Let us begin with a nanobody and the surface it is asked to hold. The target is a helix-turn-helix domain-containing protein from Selenomonadaceae, and the sequence shown may be one domain of it. Residues are numbered sequentially along each chain as shown.

Target sequence: MNRIKELRTVKHLTQEELGHILNVQKAAISKYENGRAEPSVDVLKKLSALFGVSSDYILGISPNDTPDASPAPSTAAAPSITPQDRELLRKYHELDQRGRQAVLDTIEREHSYTAPKVEDTGT

Starting nanobody: QVQLQESGGGLVQPGGSLRLSCIASGRTDGINWMGWFRQVPGKERTFVSGIFFADGSAYYVNSVKGRFTISRDRAKNTVYLQMNSLKPEDTAVYYCAASSFGSIAFYWGQGTQVTVSS

Computed backbone of the complex, before any changes:
């Protein structure tokens, strides 16, 4: 069972509004939510981007609501998850929701200290 | 945590134009979609337009196609809504929304009032 209805509801979107965002009809959204049709790969990619979760989570394959970092569109094509990365992710996923949020808040705070280059180059 | 700040609302005559801006601040590096919703008092908030940050694909509700244009400035984490040929039925509070990886709910701004009246 997919999670499209749950995710849409959390985002406070109607089926019609989600259809507008995905460029499909409201009826198509209803069929996806009821399991009477499967979204195409293109629709699934847009759902993943819109909802901020992995396609596997949307399809109900993954039980976690926290996606791994998106594959980098960098020059490196191969996956680069080290054993230390795997252990970090394993421990993160074992946390309750409060603990996961605390880790994310800390990462966000520390990342902000690495100073985005946008202000130096974007004006 | 992401904070959204709208600007550019105001009073305008039918046929006029306004440009809304929404600046995202805080933890913005995961933002992958931003958009605009609007709400008339006593009615449900409805989608107006949205844009995917990676490829710039833009989407519009049918009632604003051809009149409104959404755009993004990735360097400034800002989305714009150029509203042309405004009609009285466009009168609403316009809310900016953003989606980010790792956040299930949208982030929302406080809203900016747009009033189209002769």
């Amino acid at each position: 069972m997919n999670r499209i209805k749950e995710l849409r509801t959390v985002k406070h979107l109607t089926q019609e509004e989600l259809g507008h965002i995905l460029n499909v009809q409201k009826a198509a959204i209803s069929k996806y939510e009821n399991g009477r049709a499967e979204p195409s790969v293109d629709v699934l990619k847009k759902l993943s981007a819109l909802f901020g979760v992995s396609s596997d989570y949307i399809l109900g394959i993954s039980p976690n609501d926290t996606p791994d970092a998106s594959p980098a569109p960098s020059t490196a094509a191969a996956p680069s998850i080290t054993p230390q990365d795997r252990e970090l992710l394993r421990k993160y996923h074992e946390l309750d929701q409060r603990g996961r949020q605390a880790v994310l808040d800390t990462i966000e705070r520390e990342h902000s200290y690495t100073a985005p280059k946008v202000e130096d180059t974007g004006t | 945590q992401v904070q959204l700040q709208e600007s550019g609302g105001g009073l305008v005559q039918p046929g006029g134009s306004l440009r809304l801006s929404c600046i995202a601040s805080g933890r913005t590096d995961g933002i992958n979609w931003m958009g605009w919703f609007r709400q008339v008092p006593g009615k449900e908030r409805t989608f107006v337009s949205g844009i995917f940050f990676a490829d710039g694909s833009a989407y519009y509700v049918n009632s604003v196609k051809g009149r409104f244009t959404i755009s993004r400035d990735r360097a400034k984490n800002t989305v714009y809504l150029q509203m042309n040929s405004l009609k009285p039925e466009d009168t609403a509070v316009y809310y900016c929304a953003a989606s980010s990886f790792g956040s299930i709910a949208f982030y929302w701004g406080q809203g900016t009032q747009v009033t189209v009246s002769s």

How does this binder sit? Its CDR3 runs along a patch made by Val10, Lys11, Leu13, Leu50 and Gly52 of the target. There, Ser99 hydrogen-bonds through its side chain to Lys11 and to the backbone of Leu50, Gly102 pairs backbone to backbone with Gly52, and Phe106 rests against Lys11, Leu13 and Leu50. CDR2 brings Phe52 and Tyr59 to the target's Ile21 and Lys46, and CDR1 brings Asn32 to Ala49 and Trp33 to Ile21 and Leu50. The framework adds Phe37, Phe47 and Val61 at the edge. All of this, structures and binding effects alike, is computed, and only experiments could confirm it.

Now we mutate, always starting from the parent sequence, the best design so far.

Problem: The first mutant carries F101Y and G102T, neighbours in CDR3. In the parent, Phe101 lies against the target's Gly52, and Gly102 shares a backbone-to-backbone hydrogen bond with that same glycine. How does the pair look for binding?

Solution: Poor; binding is predicted to deteriorate, and the parent sequence stays. The model gives no dependable placement for either new residue. One plausible reason is that threonine adds bulk where glycine has no side chain at all, but the pair does not separate the two mutations.

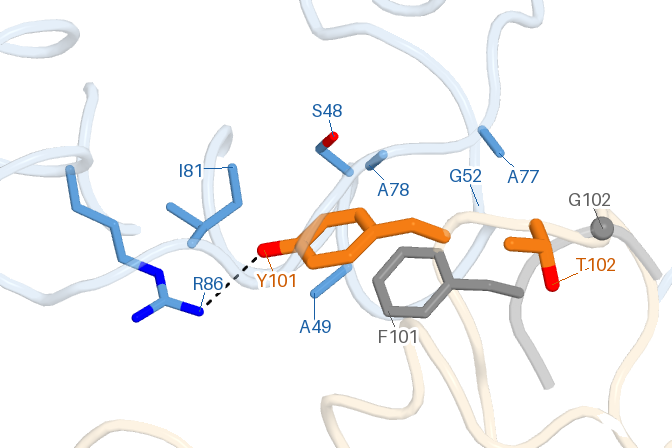
The F101Y and G102T mutations near target residues Ser48, Ala49, Gly52 and Arg86, with old side chains gray, new ones orange and the target's residues blue. Only one of the repeated predictions is pictured each time, with dashes for its possible hydrogen bonds; a bond that most other predictions lack is treated as absent in the text.

Problem: Next come F52E in CDR2 and A105F in CDR3. Phe52 spreads over the target's Ile21, Lys46, Ala49 and Leu50, while Ala105 only grazes Val10 and Lys11. Should I expect this mutant to boost binding?

Solution: No, expect a steep decline, by prediction. The parent sequence is kept, and the mutant has no trustworthy pose. Glutamate probably suits this spot badly: it puts a charge among mostly nonpolar neighbours, even with Lys46 close by. The bulkier Phe105 may share the blame.

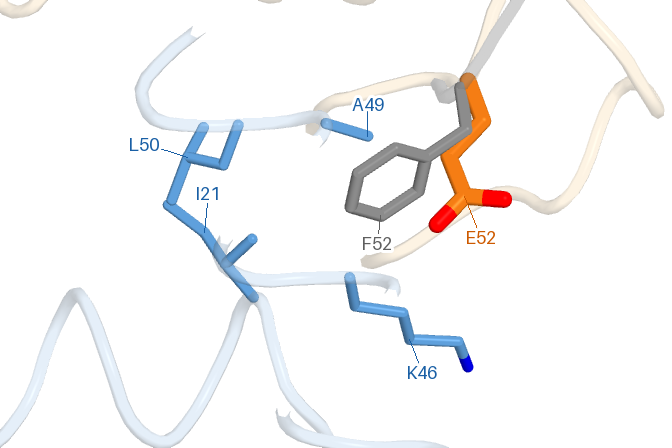
F52E, laid onto the earlier design's pose, beside target residues Ile21, Lys46, Ala49 and Leu50.

Problem: Assess whether S99Q with G102L, both in CDR3, damages binding to the target. Ser99 hydrogen-bonds to Lys11 and to the backbone of Leu50; Gly102 holds its backbone pairing with Gly52.

Solution: It does; binding is predicted to suffer badly, and the parent sequence is unchanged. Neither new residue can be placed with confidence. Both are much larger than what they replace, so crowding is a reasonable suspicion, with no way to divide it between them.

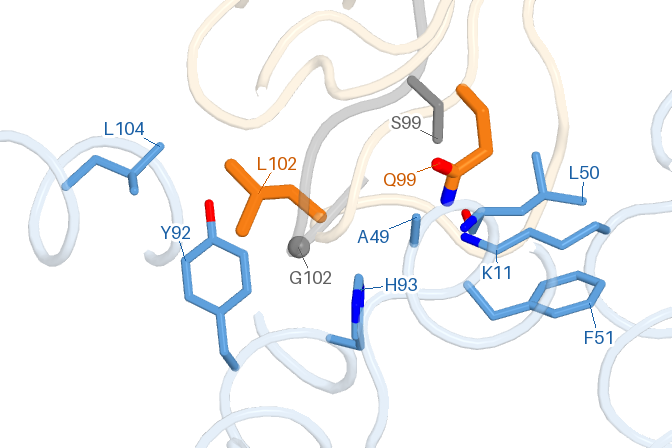
S99Q and G102L near target residues Lys11, Ala49, Leu50 and Phe51.

Problem: Consider R27Y in CDR1 together with F106V in CDR3. Arg27 has no steady contact with the target. Phe106 lies on Lys11, Leu13 and Leu50. How does this mutant look for binding?

Solution: Poor; a large loss is predicted, and the parent sequence remains. The model cannot settle on a pose. Valine is still nonpolar but much smaller than phenylalanine, so it probably covers less of that patch, although R27Y came along and is not cleared.

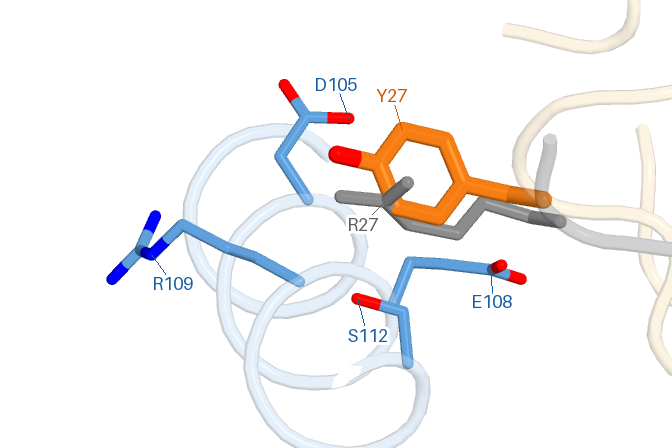
R27Y, laid onto the earlier design's pose, near target residues Asp105, Glu108, Arg109 and Ser112.

Problem: F101Y returns, this time with G56D in CDR2. Gly56 has no steady contact with the target, and Phe101 again starts out against Gly52. Should I expect a boost?

Solution: Yes, a boost is likely, according to the prediction, and this mutant becomes the parent sequence. Asp56 still makes no steady contact. Tyr101 now rests on the target's Pro67, the pose shifts, and Phe52 gives up Leu50. A tyrosine ring can sit well against proline, which may help, but the credit belongs to the pair. The result also shows that F101Y can be tolerated, which turns suspicion for the first mutant towards G102T.

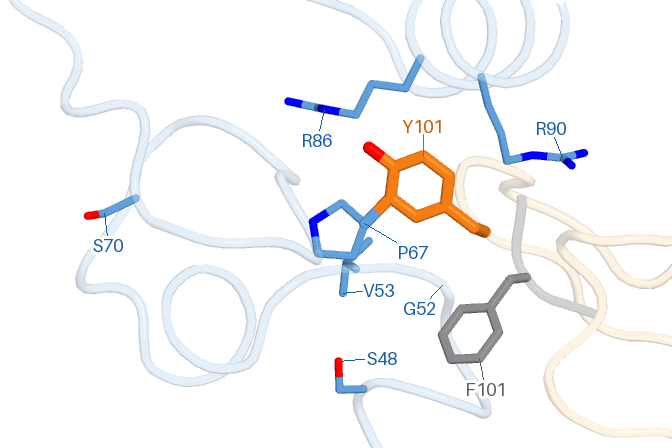
F101Y near target residues Gly52, Val53, Pro67 and Arg86.

Problem: Assess whether I104Y with A105R, side by side in CDR3, damages binding. Ile104 touches Val10 and makes a backbone hydrogen bond to Lys11; Ala105 only brushes Lys11.

Solution: It does; binding is predicted to weaken, and the parent sequence stays. Tyr104 keeps Val10 but loses its bond to Lys11. Arg105 takes up a backbone bond to Lys11 and leans on His12, while Ser99 loses its contact with Leu50 as the pose moves. Bringing a positive arginine close to a positive lysine is a likely drawback.

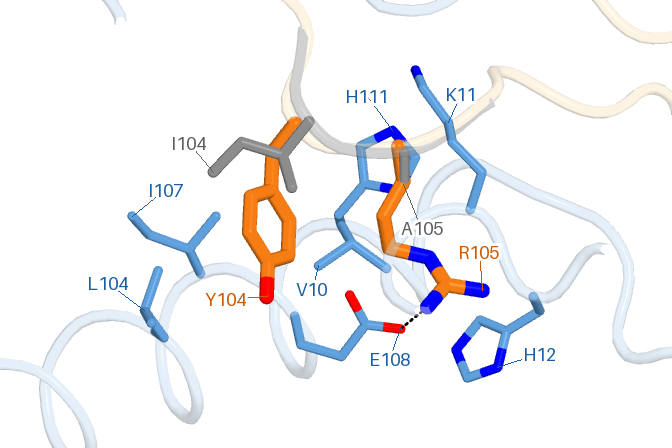
I104Y and A105R, with the old binder laid onto the new pose, near target residues Val10, Lys11, His12 and Glu108.

Problem: What if I104Y stands alone? The parent's Ile104 is the same as before, on Val10 and backbone-bonded to Lys11. How does this mutation look for binding?

Solution: Unremarkable, with binding predicted to hold about level, so the parent sequence is not replaced. Tyr104 keeps both contacts and adds Val53 in a shifted pose. The larger ring seems to fit without a net gain. Set beside the previous mutant, this points to A105R, at least in that combination, as the source of the loss.

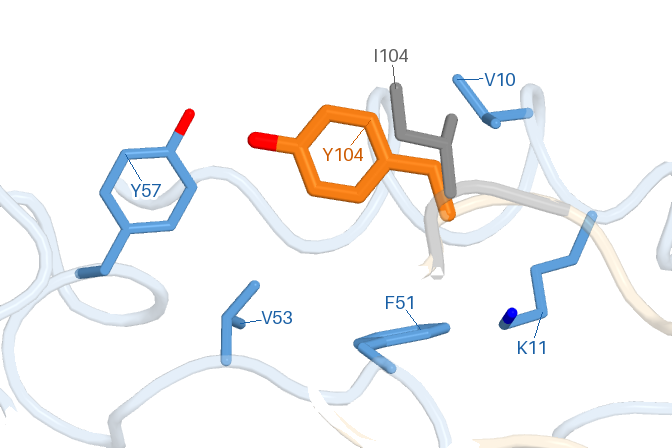
I104Y, with the old binder laid onto the new pose, near target residues Val10, Lys11, Phe51 and Val53.

Problem: Take G30T in CDR1 and G102S in CDR3. Gly30 has no steady contact, whereas Gly102 pairs through its backbone with Gly52. Should I expect an improvement?

Solution: No, expect a decline, as modelled; the parent sequence carries on. Thr30 touches nothing steadily, and Ser102 loses the bond to Gly52. Phe52 regains Leu50 and Tyr101 regains Gly52, yet these do not appear to compensate. Even serine's small side chain may be unwelcome at 102, though G30T is not excluded as a cause.

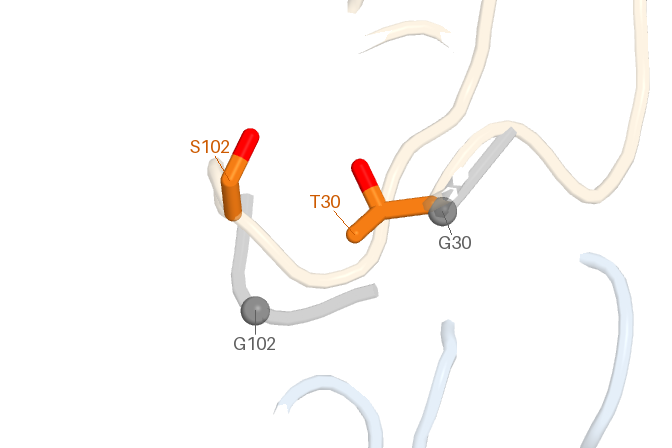
G30T and G102S, with the old binder laid onto the new pose and no target residue close enough to be drawn.

Problem: Assess whether S99I plus F106Y, at the two ends of the CDR3 contact, damages binding. In this parent, Ser99 bonds to the backbone of Leu50 and touches its side chain; Phe106 covers Lys11, Leu13 and Leu50.

Solution: It does, and severely, by prediction. The parent sequence stands, and the mutant's pose is unreliable. Isoleucine cannot make serine's side-chain hydrogen bond, which offers one likely reason; the tyrosine's part remains open.

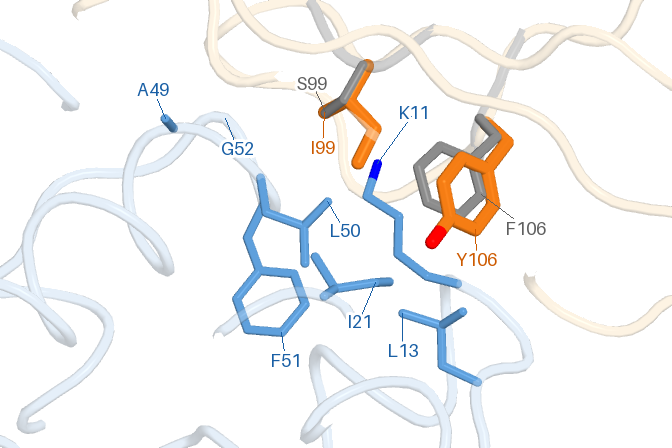
S99I and F106Y, laid onto the earlier design's pose, near target residues Lys11, Leu13, Ala49 and Leu50.

Problem: Now Y59W in CDR2 and Y107F in CDR3. Tyr59 reaches Ile21, Leu22, Asn23 and Lys46, with a hydrogen bond to Lys46. Tyr107 has no steady contact. How does the mutant look?

Solution: Poor; binding is predicted to collapse, and we keep the parent sequence. No clear pose emerges. Tryptophan is aromatic too, but it is larger and lacks tyrosine's hydroxyl, so the link to Lys46 is probably compromised. Y107F could also contribute.

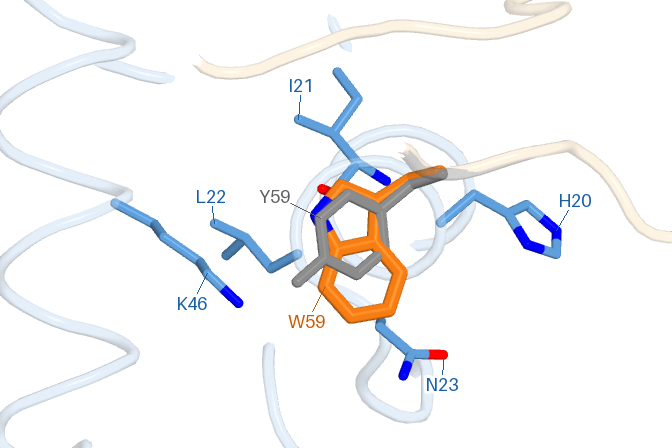
Y59W, laid onto the earlier design's pose, near target residues Ile21, Leu22, Asn23 and Lys46.

Problem: Here are F52W in CDR2 and S99R in CDR3. Phe52 currently touches Ile21, Lys46 and Ala49, and Ser99 holds Leu50 by a backbone-directed hydrogen bond and by contact. Should I expect stronger binding?

Solution: No, expect a marked decline in the computed binding. The parent sequence survives, and the mutant cannot be placed securely. Arginine is both large and positively charged, a doubtful guest near Lys11. Whether tryptophan would be accepted at 52 by itself is left unanswered.

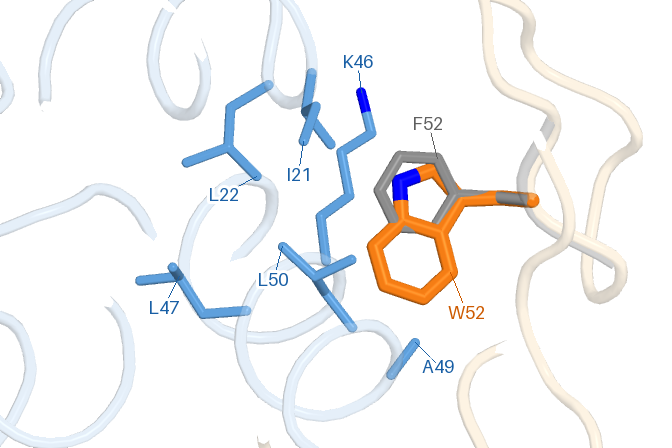
F52W, laid onto the earlier design's pose, near target residues Ile21, Lys46, Ala49 and Leu50.

Problem: Assess whether S99V, a single mutation in CDR3, damages binding. Ser99 has the same two links to Leu50 as a moment ago.

Solution: It does; the predicted loss is large, and the parent sequence holds its place. Again the pose is not dependable. Since nothing else changes, the loss belongs to this mutation. Valine is only modestly larger than serine but has no hydroxyl, so the missing hydrogen bond is the likeliest explanation.

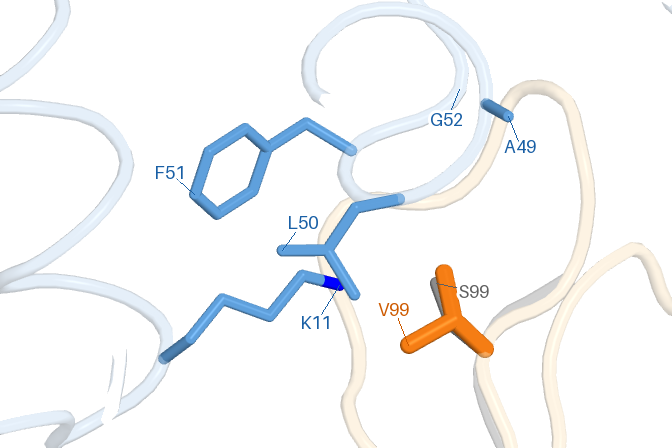
S99V near target residues Lys11, Ala49, Leu50 and Gly52.

Problem: One step along CDR3, S100A removes a hydroxyl from a residue that just grazes the target's Gly52. How does it look for binding?

Solution: Promising; binding is predicted to improve, and S100A joins the parent sequence. Ala100 still only grazes Gly52, and in the shifted pose Tyr101 lets go of Pro67. The listed contacts therefore do not explain the gain.

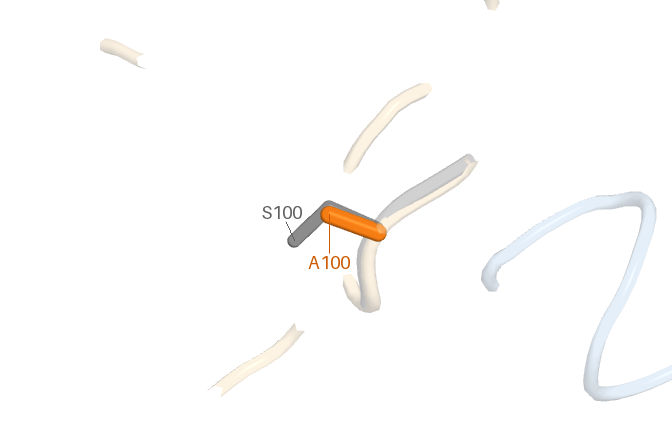
S100A, with the old binder laid onto the new pose and no target residue close enough to be drawn.

Problem: Consider A105P with F106Y in CDR3. Ala105 lightly meets Lys11, and Phe106 covers Lys11, Leu13 and Leu50. Should I expect a boost?

Solution: No, expect a heavy loss, on the model's account. The parent sequence is retained, and the mutant lacks a convincing pose. Proline restricts the backbone, which may disturb this closely fitted loop, while tyrosine brings a polar hydroxyl to a largely nonpolar site. Either could be responsible.

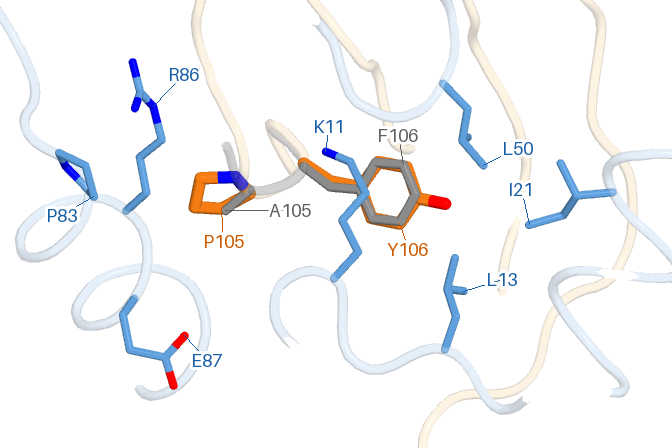
A105P and F106Y, laid onto the earlier design's pose, near target residues Lys11, Leu13, Leu50 and Arg86.

Problem: Assess whether S57L in CDR2 with A105G in CDR3 damages binding. Both old residues touch the target only lightly, Ser57 at Lys46 and Ala105 at Lys11.

Solution: It does; binding is predicted to drop sharply, so the parent sequence is untouched. No firm pose results. Leucine swaps a small polar group for a bulky greasy one beside a lysine, a possible cause, but glycine's extra flexibility may matter as well.

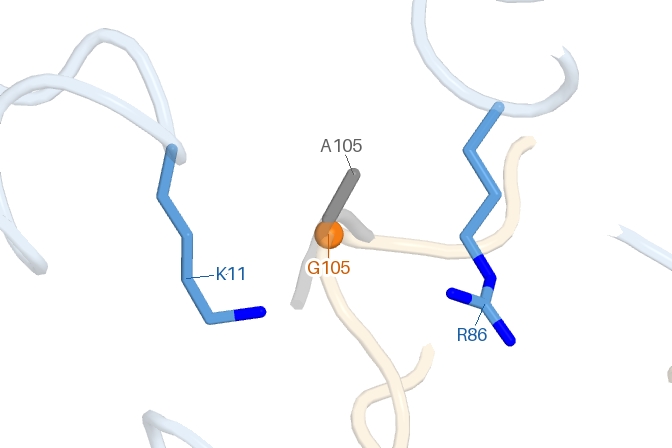
A105G, laid onto the earlier design's pose, near target residues Lys11 and Arg86.

Problem: I104Y comes back, now with N32T in CDR1. Asn32 touches Ala49 without a hydrogen bond in this parent; Ile104 still has Val10 and its backbone bond to Lys11. How does this mutant look?

Solution: Promising; a gain is predicted, and both mutations enter the parent sequence. Thr32 keeps Ala49 and adds a side-chain hydrogen bond to its backbone. Tyr104 keeps the Lys11 bond and trades Val10 for Val53. Because I104Y alone was neutral in an earlier parent, the new threonine bond is a likely contributor, though not a proven one.

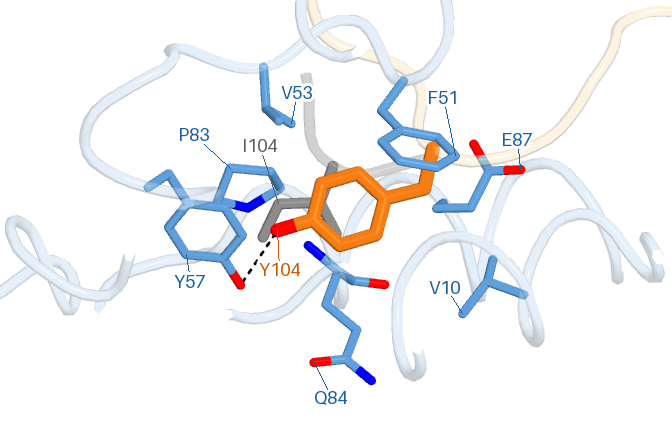
I104Y near target residues Val10, Phe51, Val53 and Tyr57.

Problem: Try S103N and Y104T, adjacent in CDR3. Ser103 skims Lys11 and Phe51, while Tyr104 touches Val53 and bonds to Lys11 through its backbone. Should I expect a boost?

Solution: Yes, a further boost is likely, in the model's estimate, and this mutant becomes the parent sequence. Asn103 still only skims the same residues. Thr104 retains the Lys11 bond and moves from Val53 to Leu7 as the pose shifts. A smaller side chain at 104 may settle more easily, but the two mutations are not separated.

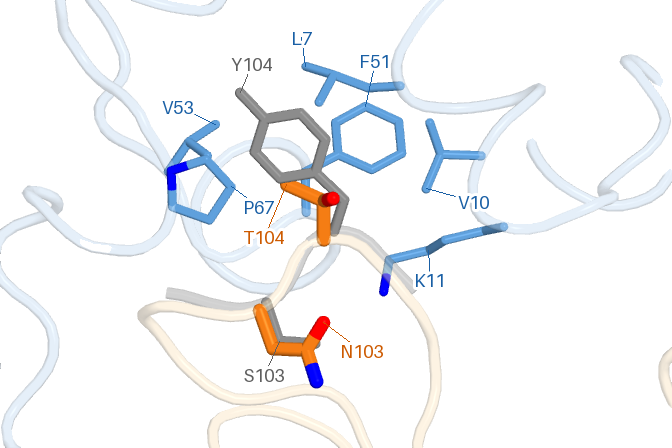
S103N and Y104T, with the old binder laid onto the new pose, near target residues Leu7, Lys11, Val53 and Pro67.

Problem: Assess whether Y101S with F106Y, both in CDR3, damages binding. Tyr101 now merely grazes Gly52; Phe106 covers Lys11, Leu13 and Leu50.

Solution: It does; the predicted loss is large, and the parent sequence stays. This time the contacts can be read. Ser101 still grazes Gly52, Ala105 gains a backbone bond to Lys11, and Tyr106 keeps Lys11 and Leu50 but loses Leu13. That lost nonpolar contact is a plausible reason, with Y101S still sharing the doubt.

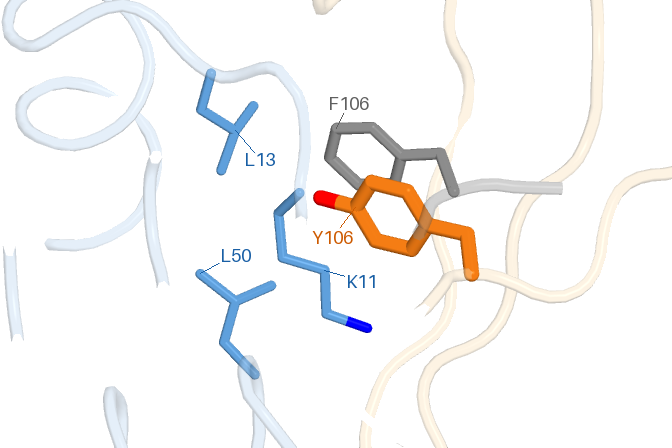
F106Y near target residues Lys11, Leu13 and Leu50.

So the best design is the parent sequence that stands at the end, carrying N32T, G56D, S100A, F101Y, S103N and I104T relative to the start. It is predicted to bind far better than the starting nanobody, with a confidently modelled interface.

Final design: QVQLQESGGGLVQPGGSLRLSCIASGRTDGITWMGWFRQVPGKERTFVSGIFFADDSAYYVNSVKGRFTISRDRAKNTVYLQMNSLKPEDTAVYYCAASAYGNTAFYWGQGTQVTVSS

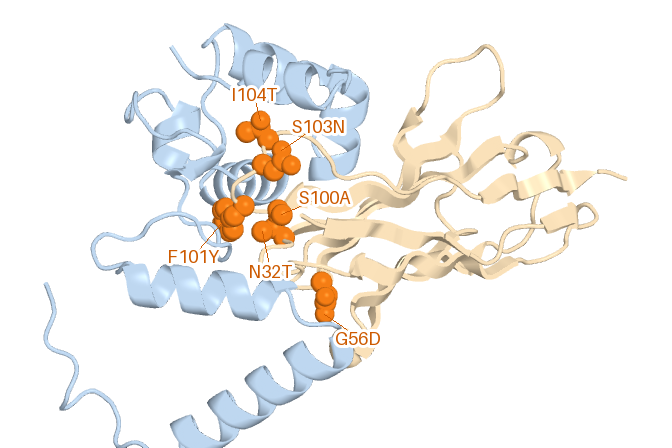
The whole final complex, with the target pale blue, the binder pale orange and the side chains that differ from the start as orange spheres.

What, then, does this target want from a binder? The predictions favor a small hydroxyl-bearing serine at 99, reaching Lys11 and the backbone of Leu50. Valine alone fails there, and glutamine, isoleucine and arginine fail in pairs. They favor glycine at 102, where the backbone meets Gly52; threonine, leucine and serine all lose, though always with a partner. Phenylalanine at 106 suits the patch of Lys11, Leu13 and Leu50, while valine and tyrosine appear only in losing pairs.

On the other side, keep phenylalanine at 52 and tyrosine at 59, facing Ile21 and Lys46, remembering that their replacements were never tested alone. Threonine at 32 looks useful for its bond to Ala49. Position 104 is more forgiving: isoleucine, tyrosine and threonine can all keep the backbone bond to Lys11. Alanine is the safest choice at 105, since arginine is harmful beside Tyr104 and phenylalanine, proline and glycine all sit in losing pairs. Trp33, Phe37, Phe47 and Val61 also make contacts, but were never varied.

What should be avoided? Above all, bulk or a lost hydroxyl at 99, and, with less certainty, any side chain at 102, a charge at 52 and extra positive charge near Lys11.